Mutating a Minibinder Against a Sphingobacterium DUF4352 Protein

The target was a DUF4352 domain-containing protein from Sphingobacterium, possibly one domain of a longer chain. Its site comprised an extended strand, rich in valine, isoleucine and charged residues, and a neighboring surface of strands and loops.

Target sequence: MKRVSIMSMGLAALLFAACSNGAKQEQKEAAEETETSTATTAPTESQVVIQEEKKEVPAKLSNVIASKQIDKGVLNVTKVAVVGSILNVELVLENPEKRLLDLNVPAEDIYFIDDATAKKNSLLKDDSGRFMITPVNSEGKRLRFMGSDEMLIITFRFAVPPADSKTISLTVGKYGNFDALPITR

Starting binder, 65 residues: GRSFTSSYQNFRSRRRVYRAIYREIRQIQRYYRRNGEYVDFTVNVYYYYRRNREYYYYTLEYYPQ

In silico complex, binder last:
Amino acid sequence: MKRVSIMSMGLAALLFAACSNGAKQEQKEAAEETETSTATTAPTESQVVIQEEKKEVPAKLSNVIASKQIDKGVLNVTKVAVVGSILNVELVLENPEKRLLDLNVPAEDIYFIDDATAKKNSLLKDDSGRFMITPVNSEGKRLRFMGSDEMLIITFRFAVPPADSKTISLTVGKYGNFDALPITR
Amino acid sequence: GRSFTSSYQNFRSRRRVYRAIYREIRQIQRYYRRNGEYVDFTVNVYYYYRRNREYYYYTLEYYPQ
Repeated sequence: MKRVSIMSMGLAALLFAACSNGAKQEQKEAAEETETSTATTAPTESQVVIQEEKKEVPAKLSNVIASKQIDKGVLNVTKVAVVGSILNVELVLENPEKRLLDLNVPAEDIYFIDDATAKKNSLLKDDSGRFMITPVNSEGKRLRFMGSDEMLIITFRFAVPPADSKTISLTVGKYGNFDALPITR
Repeated sequence: GRSFTSSYQNFRSRRRVYRAIYREIRQIQRYYRRNGEYVDFTVNVYYYYRRNREYYYYTLEYYPQ
């Protein structure tokens, strides 16, 4: 059985390149083309499903693993999860007084120590040398955000640690260290 | 079992939120393809209004195959 269902995304990848306005090619072409091939060809492209919906920003956190007070609020770790070959780390900075947030952390100061091996693990980079950080500066080298949001979500991506590793100790520059965070697999 | 991550920030234009989404998708797609895997994505783009201005954020889930 092959997974033919495609790949409108291969085509959408081209749409990525189109650019500045994905909107005009949004019609996800249902072109789920009518596939005629029966080959055992592995899928060559991804599917991307995008839906738009009116929704307010969530007011409350769920799944807080660890927290620490910082100058402008509370920095919470909410996810340390392996998906395939990437370890995804999510933090949420709560800023209930809506103070001006001015985050500016070099990517080199964001890393984890694998508690089982003592190995330091740096953020992943893409093919253009940009670190896999959200939010990020225009050069892709810093965790960067300026604004007064009540809640800021931060995502870091690392290579997956060995299967036997059970916890990590995360450093986010001067904003803090979080020890012994359990890895979800 | 697949898992996902989500990220968002308050974008002030639809163009900016889509640029961020596609950049993230491309980063993840390319990383997985080097490892011999393909990845599907589900993205929810959310919009809301404050003081007659439209703002956007998103969540992104991805599913290695």

The binder began with a long loop, followed by a helix and two strands. Its first strand paired with target residues Gln47 to Lys55, while its helix reached across to the target's Ile86, Asp126 and Arg157. All structures and outcomes here were computed, and none was tested experimentally.

Round 1 changed glutamate 24 to tyrosine and arginine 50 to leucine, and predicted binding declined sharply. On the binder's helix, Glu24 had formed a salt bridge with target Arg157, where tyrosine offered only a hydrogen bond and packing. On the first strand, Leu50 gave up a salt bridge to target Glu56. The pose shifted, and removing two charge pairs at once was a plausible cause of the decline.

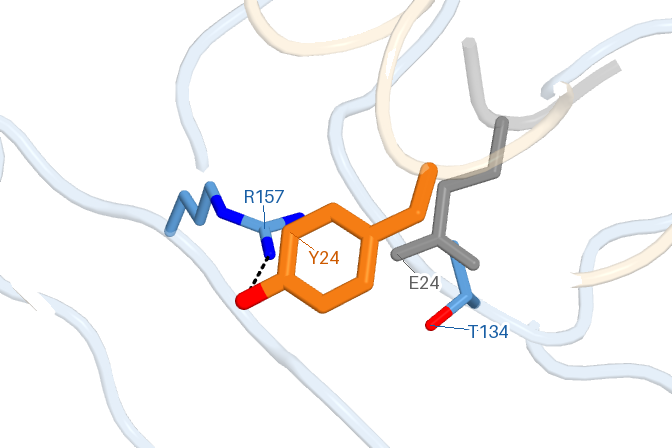
Glutamate 24 to tyrosine near target Thr134 and Arg157, with the old side chain gray, the new one orange and target residues blue. Dashes in these pictures mark polar contacts in a single prediction; the description keeps to bonds found in a majority of the models.

Round 2, glutamine 9 to isoleucine with alanine 20 to aspartate, gave essentially no change in predicted affinity. Binder loop position 9 went from grazing target Pro135 and Phe145 to grazing Ile153, and helix position 20 had no lasting contact in either form. The starting design was kept.

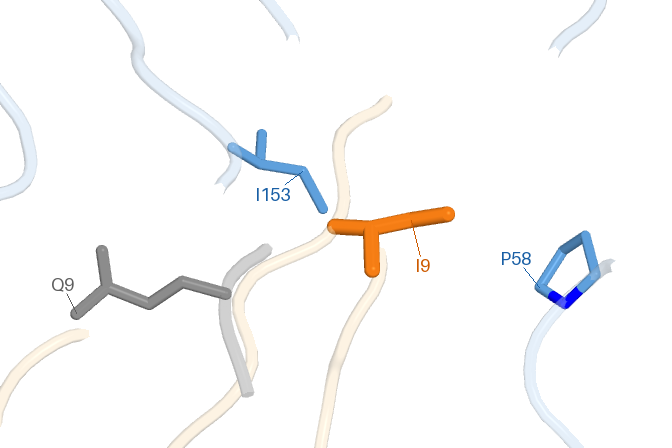
Glutamine 9 to isoleucine near target Pro58 and Ile153, with the old binder laid onto the new pose.

When the binder carried glutamine 9 to threonine and tyrosine 49 to tryptophan in round 3, its predicted affinity held steady. Binder Thr9 gained hydrogen bonds to target Asp149 and the Met151 backbone, but Trp49, on the first strand, largely lost the tyrosine's packing against target Lys54. Gains and losses may have cancelled.

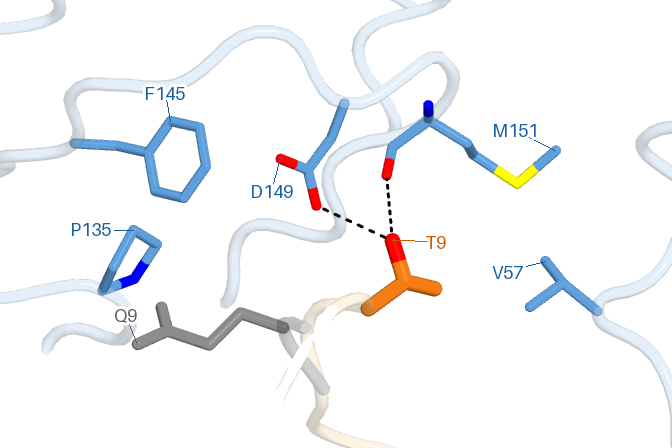
Glutamine 9 to threonine, with target Val57, Pro135, Phe145, Asp149 and Met151.

When round 4 introduced serine 7 to lysine and tyrosine 22 to valine, modelled binding declined. The binder's Lys7 settled against target Ile153, while its Tyr8 lost that contact. On the helix, Tyr22 had rested on target Ile50, whereas the shorter valine met target Leu15 instead. Either rearrangement could have been responsible.

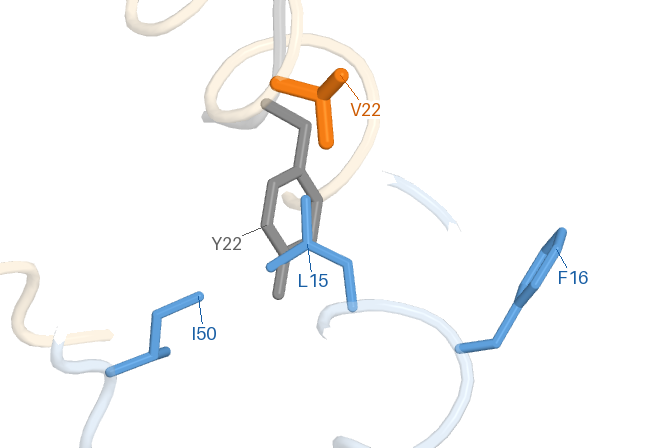
Tyrosine 22 to valine, with target Leu15, Phe16 and Ile50.

Round 5 paired arginine 15 to asparagine with glutamate 37 to threonine, for no real change in computed affinity. Neither the helix position nor the loop position held a stable target contact before or after, which probably explained the tolerance.

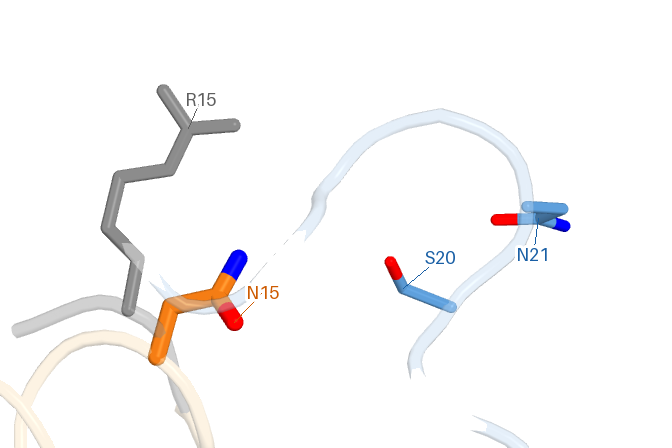
Arginine 15 to asparagine, with target Ser20 and Asn21.

With alanine 20 to aspartate and tyrosine 32 to phenylalanine in round 6, predicted affinity rose, and this became the best design so far. Binder Asp20 again made no lasting contact. Near the end of the helix, Tyr32 had hydrogen-bonded to the backbone of target Val83 and Ser85. Phenylalanine lacks that hydroxyl, and in a shifted pose it packed on target Gly84, Ser85 and Ile86. Since Asp20 had brought no evident gain in round 2, a purely nonpolar ring was the likelier benefit, although it was never tried alone.

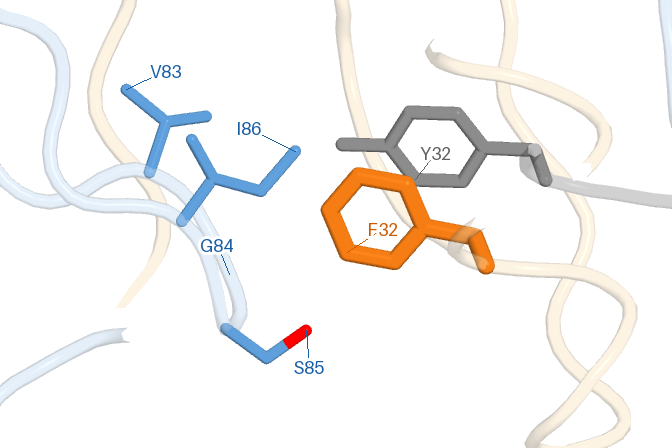
Tyrosine 32 to phenylalanine, with target Val83, Gly84, Ser85 and Ile86.

When round 7 brought phenylalanine 41 to glycine and tyrosine 49 to leucine into this new best design, predicted binding weakened. Binder Gly41 kept the backbone hydrogen bonds to target Gln47 and Val49 but had no side chain to cover Val48, and glycine generally destabilizes strands. Leu49 only brushed target Lys54. A similar loss had been tolerated in round 3, so suspicion fell mainly on the glycine.

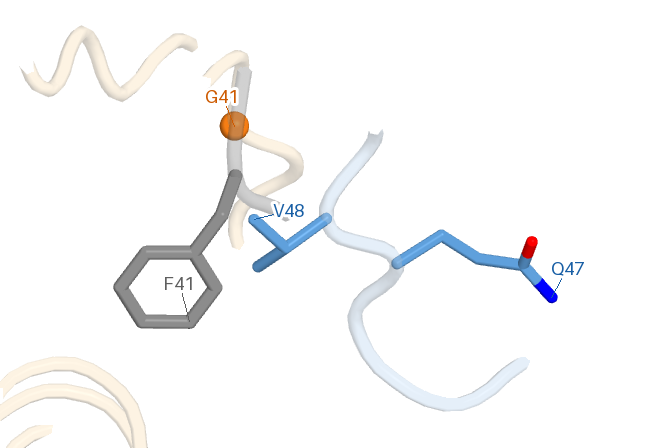
Phenylalanine 41 to glycine, with target Gln47 and Val48.

Round 8, glutamine 9 to glycine with tyrosine 22 to arginine, brought no appreciable change in expected affinity. Binder position 9 remained peripheral. In the best design so far, Tyr22 only grazed target Ile50, so little seemed to be lost when arginine lay loosely by target Met7 and Met9 instead.

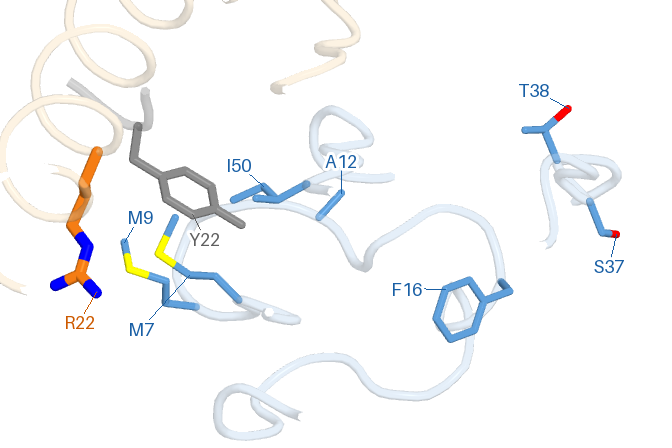
Tyrosine 22 to arginine, with target residues including Met7, Met9 and Ile50.

Given tyrosine 18 to histidine and arginine 30 to glutamine in round 9, the binder held its predicted affinity. On its helix, His18 lost the tyrosine's hydrogen bond to target Glu52 and most of its packing there and on Ile50. Gln30 hydrogen-bonded to the backbone of target Asp127, which the arginine had scarcely reached, and this may have compensated.

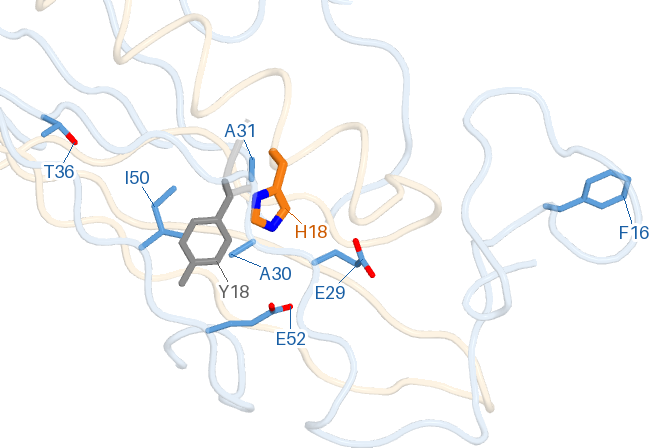
Tyrosine 18 to histidine, with target residues including Ile50 and Glu52.

When arginine 2 to tyrosine and threonine 5 to proline were introduced in round 10, predicted binding improved, and both were carried forward in the new best design so far. Neither loop position had a lasting target contact before or after, so direct contacts did not explain the gain. The pose shifted, and binder Tyr57 traded packing on target Glu56 for Met151 and Ile153. Proline restricts a backbone and might have acted indirectly, but the two mutations were not separated.

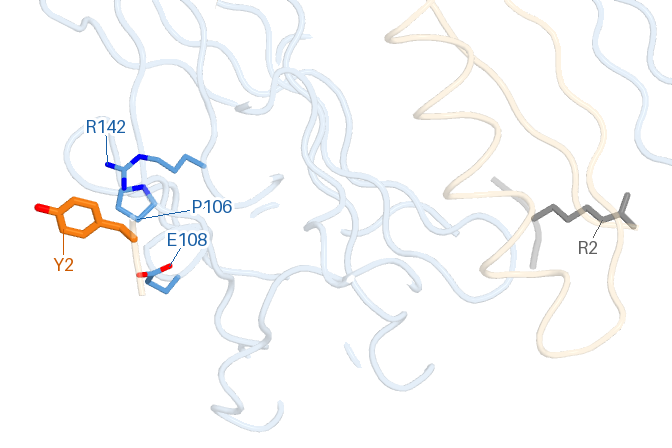
Arginine 2 to tyrosine near target Pro106, Glu108 and Arg142, with the old binder laid onto the new pose.

Round 11 combined tyrosine 8 to arginine with glutamine 27 to tyrosine and showed no clear change in modelled affinity. Binder position 8 exchanged packing on target Arg144 and Met146 for packing on Phe145 and a salt bridge to Asp149. On the helix, Tyr27 still lay against target Asp126 and Met132 but lost the hydrogen bond to Asp126. The exchange appeared roughly even.

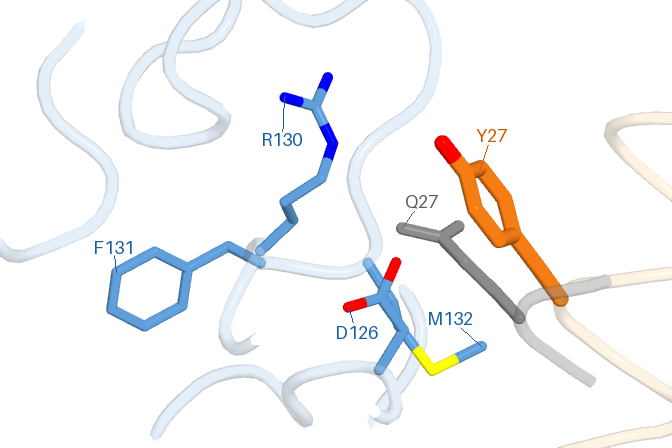
Glutamine 27 to tyrosine, with target Asp126, Arg130, Phe131 and Met132.

With tyrosine 22 to tryptophan and arginine 50 to tyrosine in round 12, predicted affinity stayed level. Binder Trp22 kept the packing on target Ile50 that Tyr22 had by then regained, and also reached Val48. Tyr50 gave up salt bridges to target Glu56 and Glu150 and lay against Lys98. Those bridges therefore seemed dispensable, which pointed toward position 24 as the main problem in round 1.

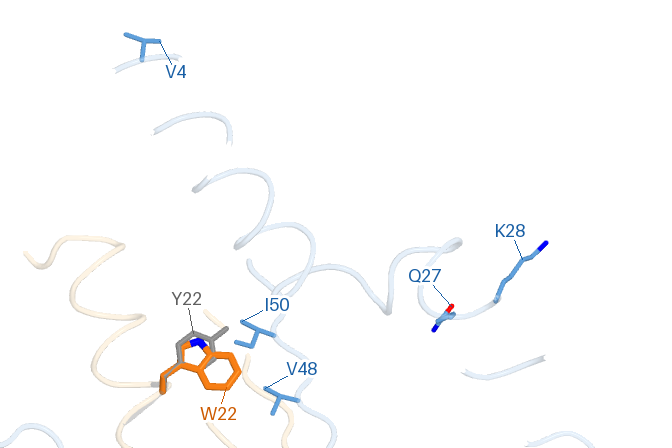
Tyrosine 22 to tryptophan, with target residues including Gln27, Val48 and Ile50.

When round 13 introduced isoleucine 28 to tyrosine and aspartate 40 to leucine, computed binding fell steeply. Ile28 of the binder's helix had packed on target Arg157. Tyrosine added a hydrogen bond there and reached target Ile86 and Met132, but the pose moved, and binder Tyr31 and Phe32 lost contacts with target Ser85 and Gly84. The ring may have been too bulky. On the first strand, Leu40 replaced a hydrogen bond to the target's Gln47 backbone with packing, which could also have contributed.

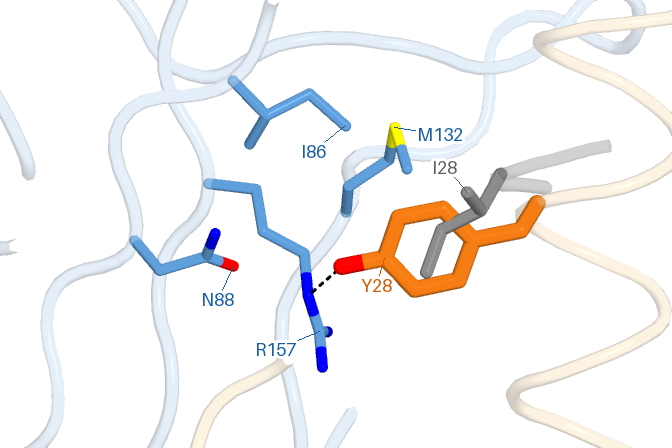
Isoleucine 28 to tyrosine, with target Ile86, Asn88, Met132 and Arg157.

Round 14, glutamine 9 to lysine with tyrosine 38 to phenylalanine, left predicted affinity much the same. Binder Lys9 made no stable contact. In the loop after the helix, Phe38 lost touch with target Pro43 but still covered Thr44 and Glu45, suggesting that the hydroxyl mattered little.

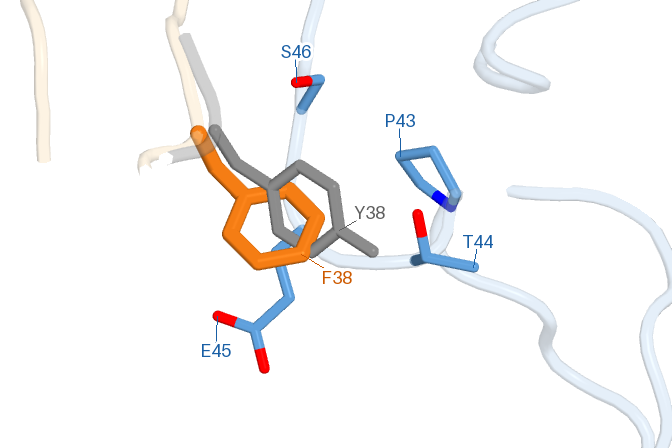
Tyrosine 38 to phenylalanine, with target Pro43, Thr44, Glu45 and Ser46.

Once the binder carried isoleucine 25 to phenylalanine and glutamine 65 to leucine in round 15, its predicted affinity dropped sharply. Helix position 25 packed on target Val48 in both forms, and the terminal residue lost only a glancing contact with target Thr44. However, the pose shifted, and binder Tyr57 left target Met151 and Ile153. Crowding by the larger ring was a reasonable, unproven explanation.

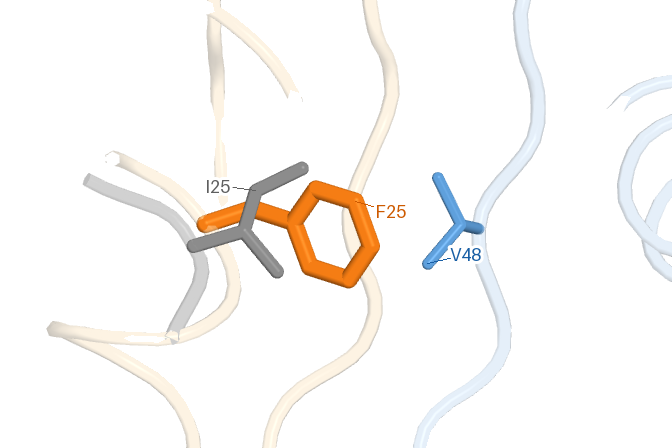
Isoleucine 25 to phenylalanine, with target Val48.

When glutamate 24 to arginine and arginine 30 to lysine were introduced in round 16, predicted binding declined. Binder Arg24 turned to hydrogen-bond with target Thr134, the salt bridge to Arg157 vanished, and binder Ile28 also lost its packing on Arg157. Position 30 only brushed target Asp127 in either form. As in round 1, losing the acid at position 24 was the likely cost.

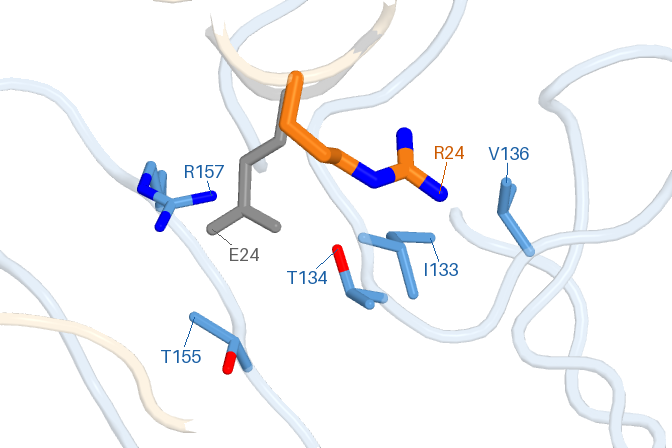
Glutamate 24 to arginine, with target residues including Thr134 and Arg157.

The best design overall came from round 10. It carried arginine 2 to tyrosine, threonine 5 to proline, alanine 20 to aspartate and tyrosine 32 to phenylalanine, and was predicted to bind better than the start, through a confidently modelled interface.

Final binder: GYSFPSSYQNFRSRRRVYRDIYREIRQIQRYFRRNGEYVDFTVNVYYYYRRNREYYYYTLEYYPQ

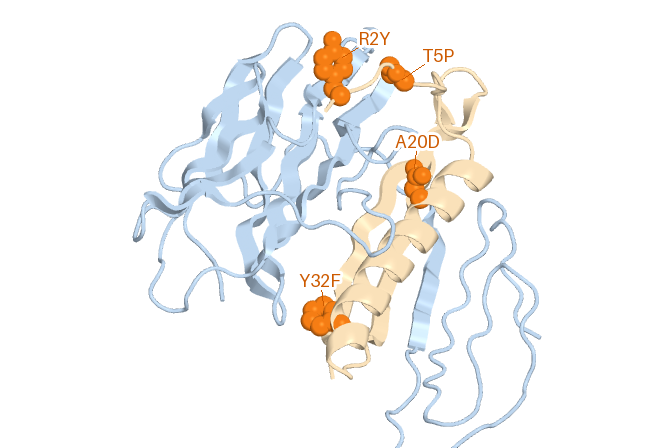
The final complex, with the target pale blue, the binder pale orange and side chains that differ from the start as orange spheres.

For this target, the predictions favored a binder strand paired with target Gln47 to Lys55 through the backbones of binder positions 41, 43, 45 and 47, with Phe41 covering target Val48. On the binder's helix, they favored an acid at 24 facing target Arg157, isoleucine-sized nonpolar side chains at 25 and 28 against target Val48 and Arg157, and phenylalanine at 32 against target Gly84 and Ile86. Tyr2 and Pro5 together also suited the binder's loop, for unclear reasons.

Because mutations came in pairs, each preference remained an inference. Binder positions 9, 15 and 37 appeared permissive, and position 22 accepted large side chains, though the design with valine there fared worse. The predictions argued against removing the acid at 24, placing aromatic rings at 25 or 28, or putting glycine at 41, and possibly against leucine at 40.